The target is N-acetyltransferase GCN5 from the Terrabacteria group, possibly a single domain of it.

Target sequence: MTEIRPMQRTDLAAACDVLGLAFADNPNALAVTRGDRARAARLMRAGARLGKLGRAAATVLVAERAGQVVGVLNAAPWPRCQFSAAEQLRLAPRMIVLLGTRLPRAVTAPRVMAGHDPRQPHWHIGPIGVRPDQQGQGIGRRLLTAFLAKVDAERMPAFLETDVARNVLLYQSFGFETIARARIHDVDNHFMWRAGQADSRFSRPTASASSRRWRSSSG

Starting nanobody, numbered sequentially along the chain: DVQLVESGGGLVQPGGSLRLSCAASGFISSINFLGWFRQAPGKEREFIGAIESDDGTRYYAISERGRFTISRDNSKNTLYLQMNSLRPEDTAVYYCAARLRDRGGYYPANARFYWGQGTLVTVSS

In silico complex, binder last:
């Protein structure tokens, strides 16, 4: 029996561990760590703990099975999906220590990704991760189902990035469409948009200068 | 079409309990999501929780805090919301909503919610 629920304070360590495990083989994380899987896991766990899951702006869901956290979805509303200047200053010393000689490679991806964040109201989803030993059982789909029910009640659009080709298909099944692509350290990234309810007047965001224009889906 | 009728709302004192019901009728065989939402005056509609009809996966939203329990009677196609330890801030119109399965995908961007009329819950001393 799977249950999707809000993250509680006591879940934080477990949720960060799930994200570290889930992203140990993540293409962007491996590109930053030059293939060091253990360091990719530590990078993602630390980033989740330091900035993503603990933010006041964050909405965090967990998937629980048999008393264990097995999946995590993080999201934040625009413009608070971007770190404020105060948050960036607070996190900078820890990021320098964490990244060390990998700092130059690590700066590129966040800058490109921030440049693709649409400048209009939306929910920004990410990271989403499921423990490797629990993958392939629809846990990611159920996390999205729960979060997008909230998004749709608010009639809001949603936005995410992914560097995993299999996940593009999952997100398309929820109505996301690729609106831009960028290659960062030889990793293809898709930037995907999900329009709000039928009466929404939100325009499909224009691709950034580093991206190709993409044909909108008929809908 | 799907029709949803909520019942069980009313006036209750703080600390009290209520059980809301949502009876689903019409073209119900295609429902794959059946859940509760609420809207307090001046606020956005808020997702409370849901049950998936296929495998019974339970969904709970951030505002729930363990005081609310969702259950379903499959034989009657009725969804329940048990609300305990009610507080004045739980005052809202509570809505039942359904989504239908889409053959081409799970939740296309424009997948329509079917909404009930709502039932008012007032928590007041």
């Amino acid at each position: 029996m799977t249950e999707i629920r809000p993250m509680q304070r006591t879940d934080l360590a477990a949720a960060c561990d799930v994200l570290g495990l889930a992203f140990a083989d993540n293409p962007n994380a491996l590109a930053v760590t030059r293939g060091d899987r253990a360091r990719a896991a530590r990078l993602m766990r630390a980033g989740a703990r330091l900035g993503k899951l603990g933010r006041a702006a964050a909405t965090v869901l967990v998937a629980e099975r048999a008393g264990q956290v097995v999946g995590v979805l993080n999201a934040a509303p625009w413009p608070r999906c971007q770190f404020s200047a105060a948050e960036q200053l607070r996190l900078a010393p820890r990021m320098i220590v964490l990244l060390g000689t990998r700092l130059p490679r690590a700066v590129t991806a966040p800058r490109v990704m921030a440049g693709h964040d649409p400048r209009q109201p939306h929910w920004h989803i990410g990271p989403i991760g499921v423990r490797p030993d629990q993958q392939g059982q629809g846990i990611g789909r159920r996390l999205l189902t729960a979060f997008l029910a909230k998004v749709d009640a608010e009639r809001m659009p949603a936005f995410l990035e992914t560097d995993v080709a299999r996940n593009v298909l999952l997100y398309q099944s929820f109505g996301f469409e690729t609106i831009a692509r960028a290659r960062i350290h030889d990793v293809d990234n898709h930037f995907m948009w999900r329009a709000g309810q039928a009466d929404s007047r939100f325009s499909r965001p224009t691709a950034s200068a580093s991206s190709r224009r993409w044909r909108s889906s008929s809908g | 079409d799907v029709q949803l009728v909520e019942s069980g709302g009313g006036l209750v004192q703080p600390g009290g309990s209520l059980r809301l019901s949502c009876a689903a009728s019409g073209f119900i065989s295609s429902i794959n999501f059946l859940g509760w939402f609420r809207q307090a005056p001046g606020k956005e509609r808020e997702f409370i929780g849901a049950i998936e009809s296929d495998d019974g996966t339970r969904y709970y939203a951030i505002s729930e805090r363990g005081r609310f329990t969702i259950s379903r009677d499959n034989s009657k196609n009725t969804l329940y919301l048990q609300m305990n330890s009610l507080r004045p801030e739980d005052t809202a119109v509570y809505y039942c909503a359904a989504r239908l399965r889409d053959r081409g995908g799970y939740y296309p961007a424009n997948a329509r919610f079917y909404w009930g009329q709502g039932t008012l819950v007032t928590v007041s001393s």

All structures and outcomes here are computed, with each verdict resting on a prediction model's score for the interface and not on an assay.

The first mutant carries Asn110→Leu in the nanobody's CDR3 and is predicted to diminish binding sharply. Asn110 has no stable contact with the target, yet with leucine the nanobody cannot be placed reliably. The contacts don't explain this, though asparagine may help shape the loop. The starting design remains the reference, the best design so far and the base for each new mutant.

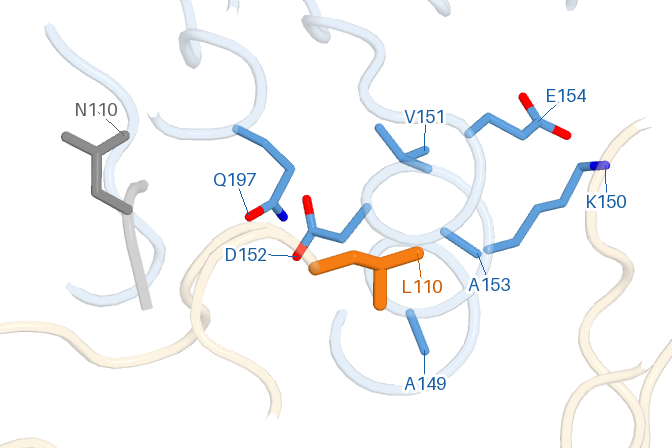
Asn110→Leu overlaid on the earlier pose, with the old side chain gray, the new one orange, and target residues Ala149 to Glu154 and Gln197 blue. In every panel, a dashed line is a polar contact in that particular model; only those that persist from model to model count as bonds in the text.

Phe113→Tyr, also in CDR3, is superior by the score and becomes the reference. The phenylalanine rests against target Ala149, whereas the tyrosine lies against target Asp152 and Gln197 and hydrogen-bonds to Asp152. Its added hydroxyl probably suits that acidic partner. Nanobody Tyr107 also gains a backbone hydrogen bond to target Arg194.

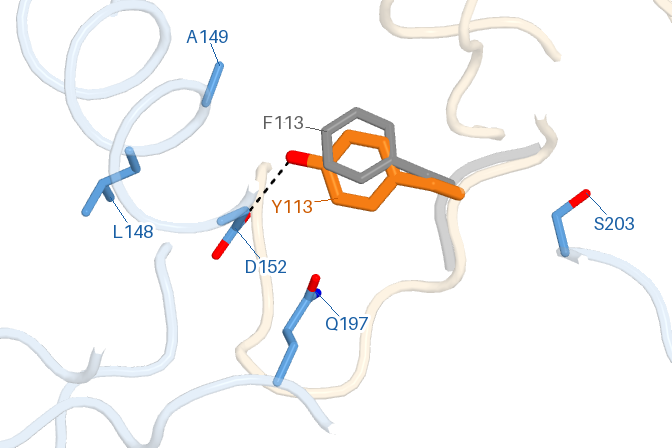
Phe113→Tyr in the new pose, near target Ala149, Asp152 and Gln197.

In CDR2, Tyr59→Gln is expected to reduce affinity greatly and is set aside. Tyr59 sits against target Ile4 on a strand and Arg142, Thr145 and Ala146 on a helix. With glutamine, no dependable binding arrangement emerges, suggesting that a broad ring is needed to span the two elements.

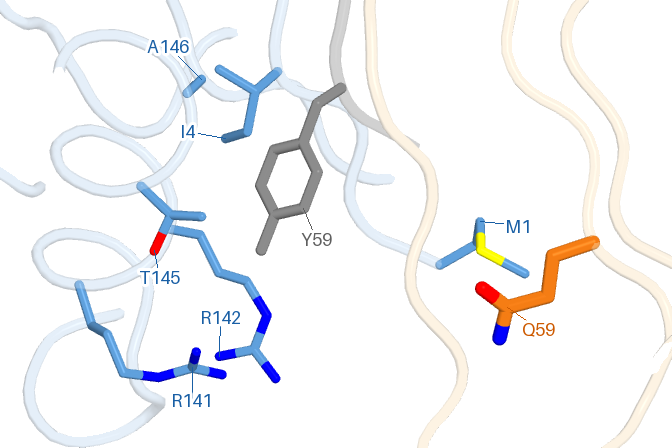
Tyr59→Gln overlaid on the earlier pose, with target Ile4, Arg142, Thr145 and Ala146.

The CDR3 mutant Tyr107→Ser is far inferior by the score, so the reference stands. The tyrosine leans on target Phe174 and makes backbone hydrogen bonds with Ser173 and Arg194, while serine only grazes Phe174 and Gly175. The nanobody shifts, its Tyr106 losing contact with target Arg141 and its Tyr113 no longer packing against target Asp152. The large side chain seems to brace the loop in this design.

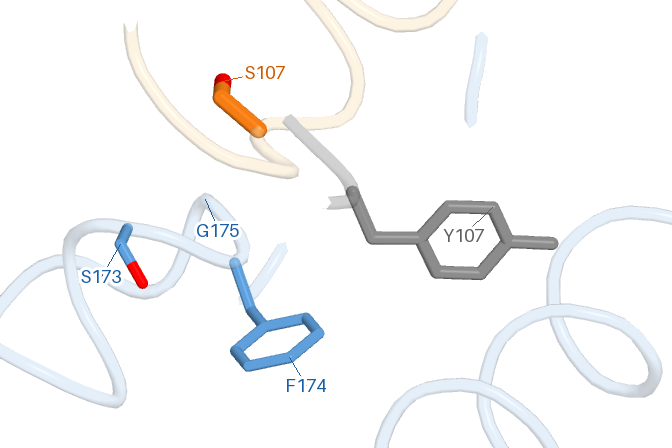
Tyr107→Ser in the new pose, beside target Ser173, Phe174 and Gly175.

Asp55→Lys reverses a charge in CDR2 and is predicted to diminish binding severely. A salt bridge to target Arg142 gives way to glancing contact with Arg142 and Met1, and CDR3 loses its backbone hydrogen bonds to target Ser173 and Arg194. A positive side chain is probably a poor neighbor for Arg142. Asp55 stays.

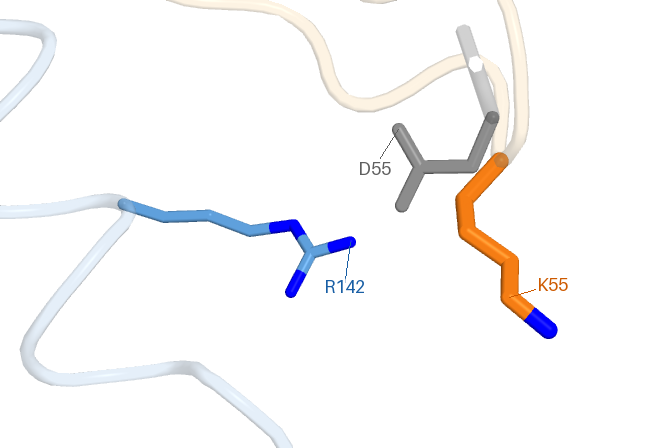
Asp55→Lys next to target Arg142.

With Tyr106→Arg in CDR3, the expected effect is enhanced affinity. The tyrosine touches target Arg141 and Phe174 and pairs its backbone with Ser173, while the arginine simply rests on Ser173. Nanobody Tyr107 also loses its bond to target Arg194, so the contacts don't account for the gain. This mutant, carrying Tyr113 and Arg106, becomes the reference.

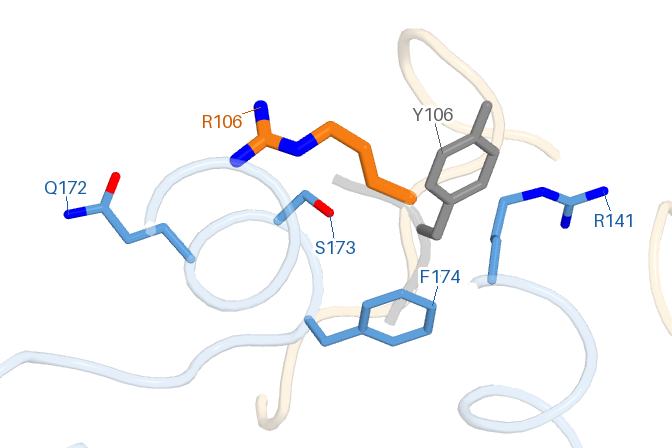
Tyr106→Arg among target Arg141, Gln172, Ser173 and Phe174.

Arg58→Tyr, in CDR2, is inferior by the score and is not kept. The backbone of Arg58 hydrogen-bonds to those of target Thr2 and Ile4, much as neighboring strands pair in a sheet. Tyrosine touches target Met1 but keeps only the Ile4 bond. Nanobody Thr57 also leaves target Thr2, and nanobody Arg65 comes near the similarly charged target Arg5. Frayed pairing and repulsion may both contribute.

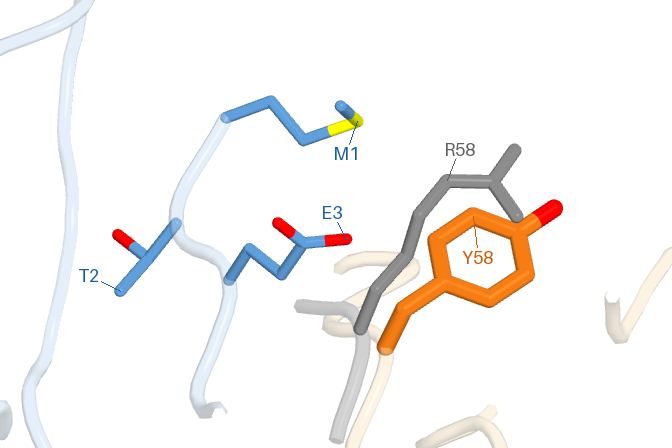
Arg58→Tyr alongside target Met1, Thr2 and Glu3.

Next door, Thr57→Asp is expected to reduce affinity. Threonine fits against target Thr2 and Arg142 and hydrogen-bonds to the latter, while aspartate finds no lasting partner. Nanobody Arg58 loses its backbone bond to target Thr2, and a new backbone hydrogen bond from nanobody Ala109 to target Gln197 apparently fails to compensate. Adding an acid near Arg142 does not guarantee a salt bridge, and the reference keeps Thr57.

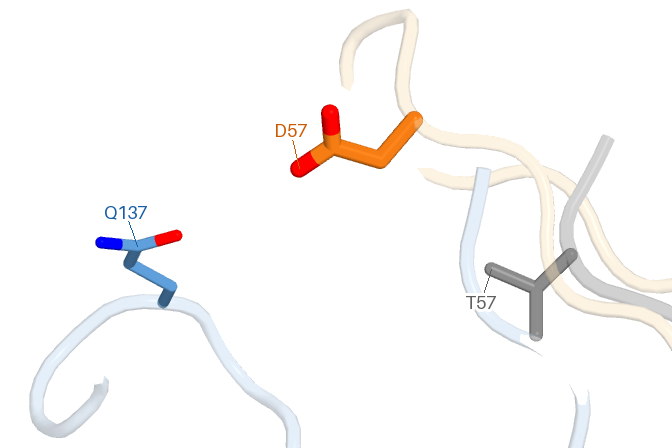
Thr57→Asp in the new pose, with target Gln137.

The mutation Arg58→Gly is predicted to diminish binding substantially and is discarded. Both backbone bonds to target Thr2 and Ile4 survive, although the nanobody sits differently, so those bonds alone don't explain the result. Glycine's flexibility may loosen this stretch of CDR2. Taken with the tyrosine mutant, it suggests that arginine supports the local geometry better than either replacement.

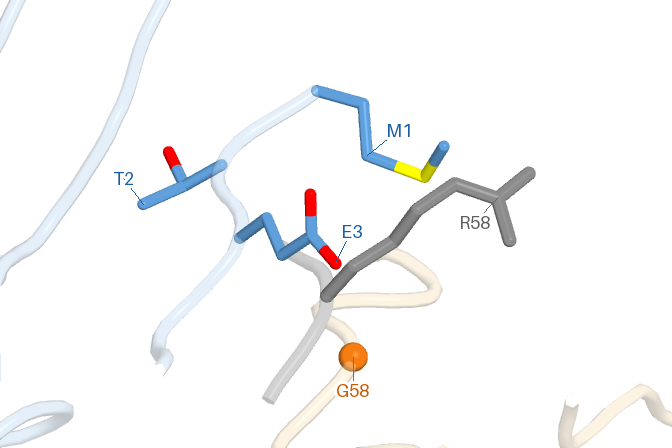
Arg58→Gly alongside target Met1, Thr2 and Glu3.

In CDR1, Asn32→Gly is predicted to boost binding and joins Tyr113 and Arg106 in the reference. Neither residue holds a contact with the target, but the nanobody repositions. Its Phe37 now meets target Ala149, its Glu52 packs against target Arg142, and its Asp54 forms a salt bridge with that same arginine. In exchange, nanobody Thr57 loses its hydrogen bond to Arg142, and nanobody Arg106 and Tyr107 give up contacts with target Ser173. The benefit looks indirect, perhaps because glycine permits a loop shape that seats CDR2 better.

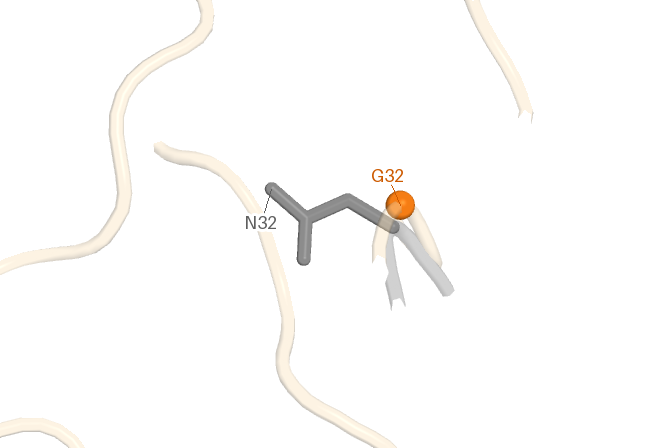
Asn32→Gly, with no target residue close enough to draw.

Tyr59→Asp, back in CDR2, is far inferior to this reference by the score and is dropped. Aspartate keeps none of the ring's contacts with target Ile4, Arg142, Thr145 and Ala146. The nanobody moves, and despite some new contacts elsewhere, its Arg58 loses both backbone bonds to the target strand. As with glutamine, a smaller polar side chain seems unable to replace the aromatic surface.

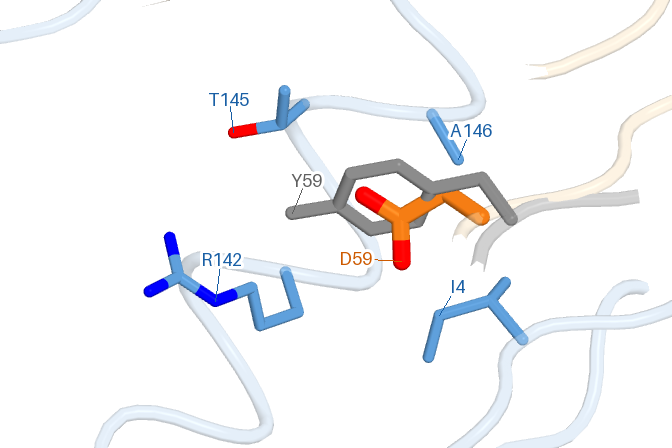
Tyr59→Asp facing target Ile4, Arg142, Thr145 and Ala146.

For Glu52→Arg, also in CDR2, affinity is expected to be much reduced. Glutamate lies against target Arg142 and forms a salt bridge with it, whereas arginine puts two positive charges together. The nanobody shifts and its Asp54 loses its own bridge to Arg142, although contacts with target Ser173 return. Repulsion is the likely cause, and Glu52 is retained.

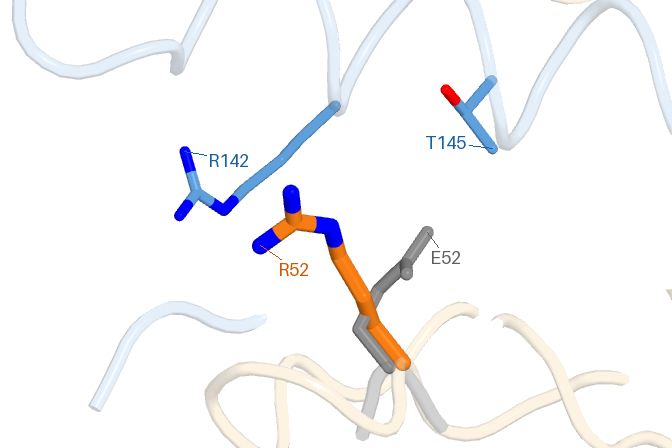
Glu52→Arg near target Arg142 and Thr145.

Ala109→His, in CDR3, leaves predicted binding essentially unchanged. Alanine only brushes target Gln172 through Gly175, while histidine settles against Phe174 and Gly175. The added contact brings no evident benefit, so the reference stays.

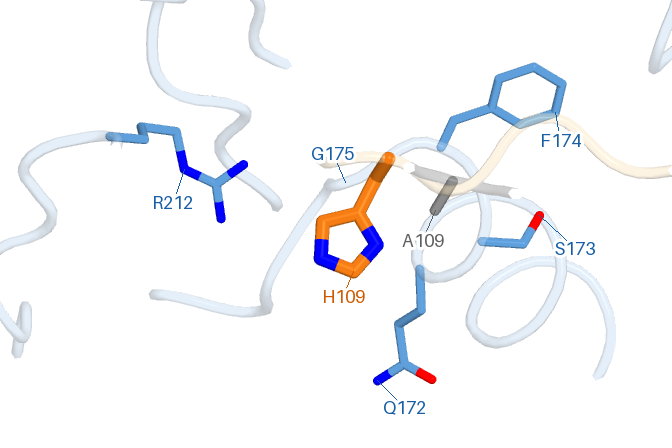
Ala109→His with target Gln172 to Gly175 and Arg212.

At the same position, Ala109→Thr is about level with the reference by the score and is not adopted. Like alanine, threonine makes only faint contact, here with target Gln172, Ser173 and Gly175. This appears to be a tolerant spot on the rim of the interface.

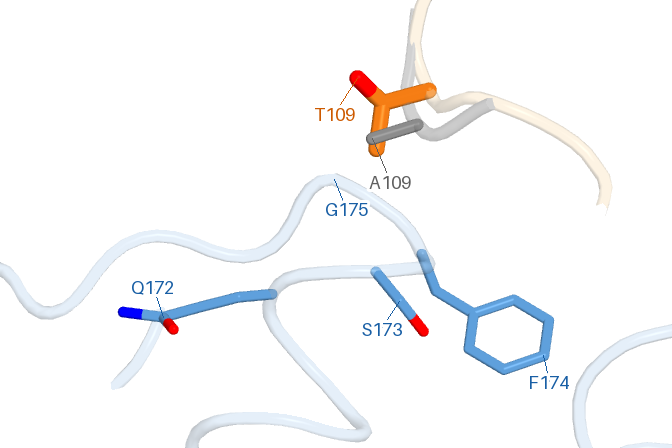
Ala109→Thr with target Gln172 to Gly175.

The best design overall combines Asn32→Gly, Tyr106→Arg and Phe113→Tyr. It is far superior to the starting nanobody by the score, and its interface is predicted with confidence.

Final sequence: DVQLVESGGGLVQPGGSLRLSCAASGFISSIGFLGWFRQAPGKEREFIGAIESDDGTRYYAISERGRFTISRDNSKNTLYLQMNSLRPEDTAVYYCAARLRDRGGRYPANARYYWGQGTLVTVSS

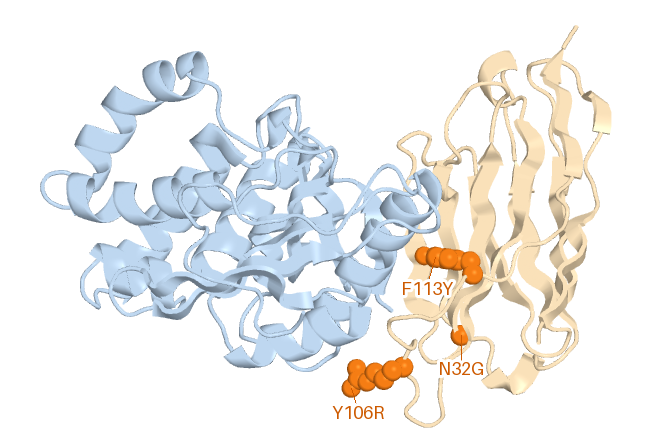
The whole final complex, with the target pale blue, the nanobody pale orange and the side chains that differ from the start as orange spheres.

Against this target, the predictions favor a binder that surrounds target Arg142 with well-placed acids, here nanobody Glu52, Asp54 and Asp55. They also favor an aromatic ring at nanobody position 59, bridging the target's strand and helix. Beside it, nanobody Thr57 supplies close packing, while Arg58 and Tyr60 pair their backbones with the target strand at Thr2 and Ile4.

Along the target helix, the small side chains of Ala146, Ala149 and Ala153 are covered by the hydrophobic rings of nanobody Phe33, Phe37 and Phe47, though no mutant tests these. At nanobody position 113, a ring that can hydrogen-bond to target Asp152 is preferred. Nanobody Gly32 and Arg106 are favored for less obvious reasons, the latter despite ending up near the positive target Arg141, and position 109 accepts alanine, histidine or threonine.

On the nanobody, the predictions argue against positive charge at 52 or 55, aspartate at 57, glycine or tyrosine at 58, and smaller polar residues at 59. They also disfavor serine at 107 and leucine at 110, the latter a reminder that a residue can matter without holding any contact of its own.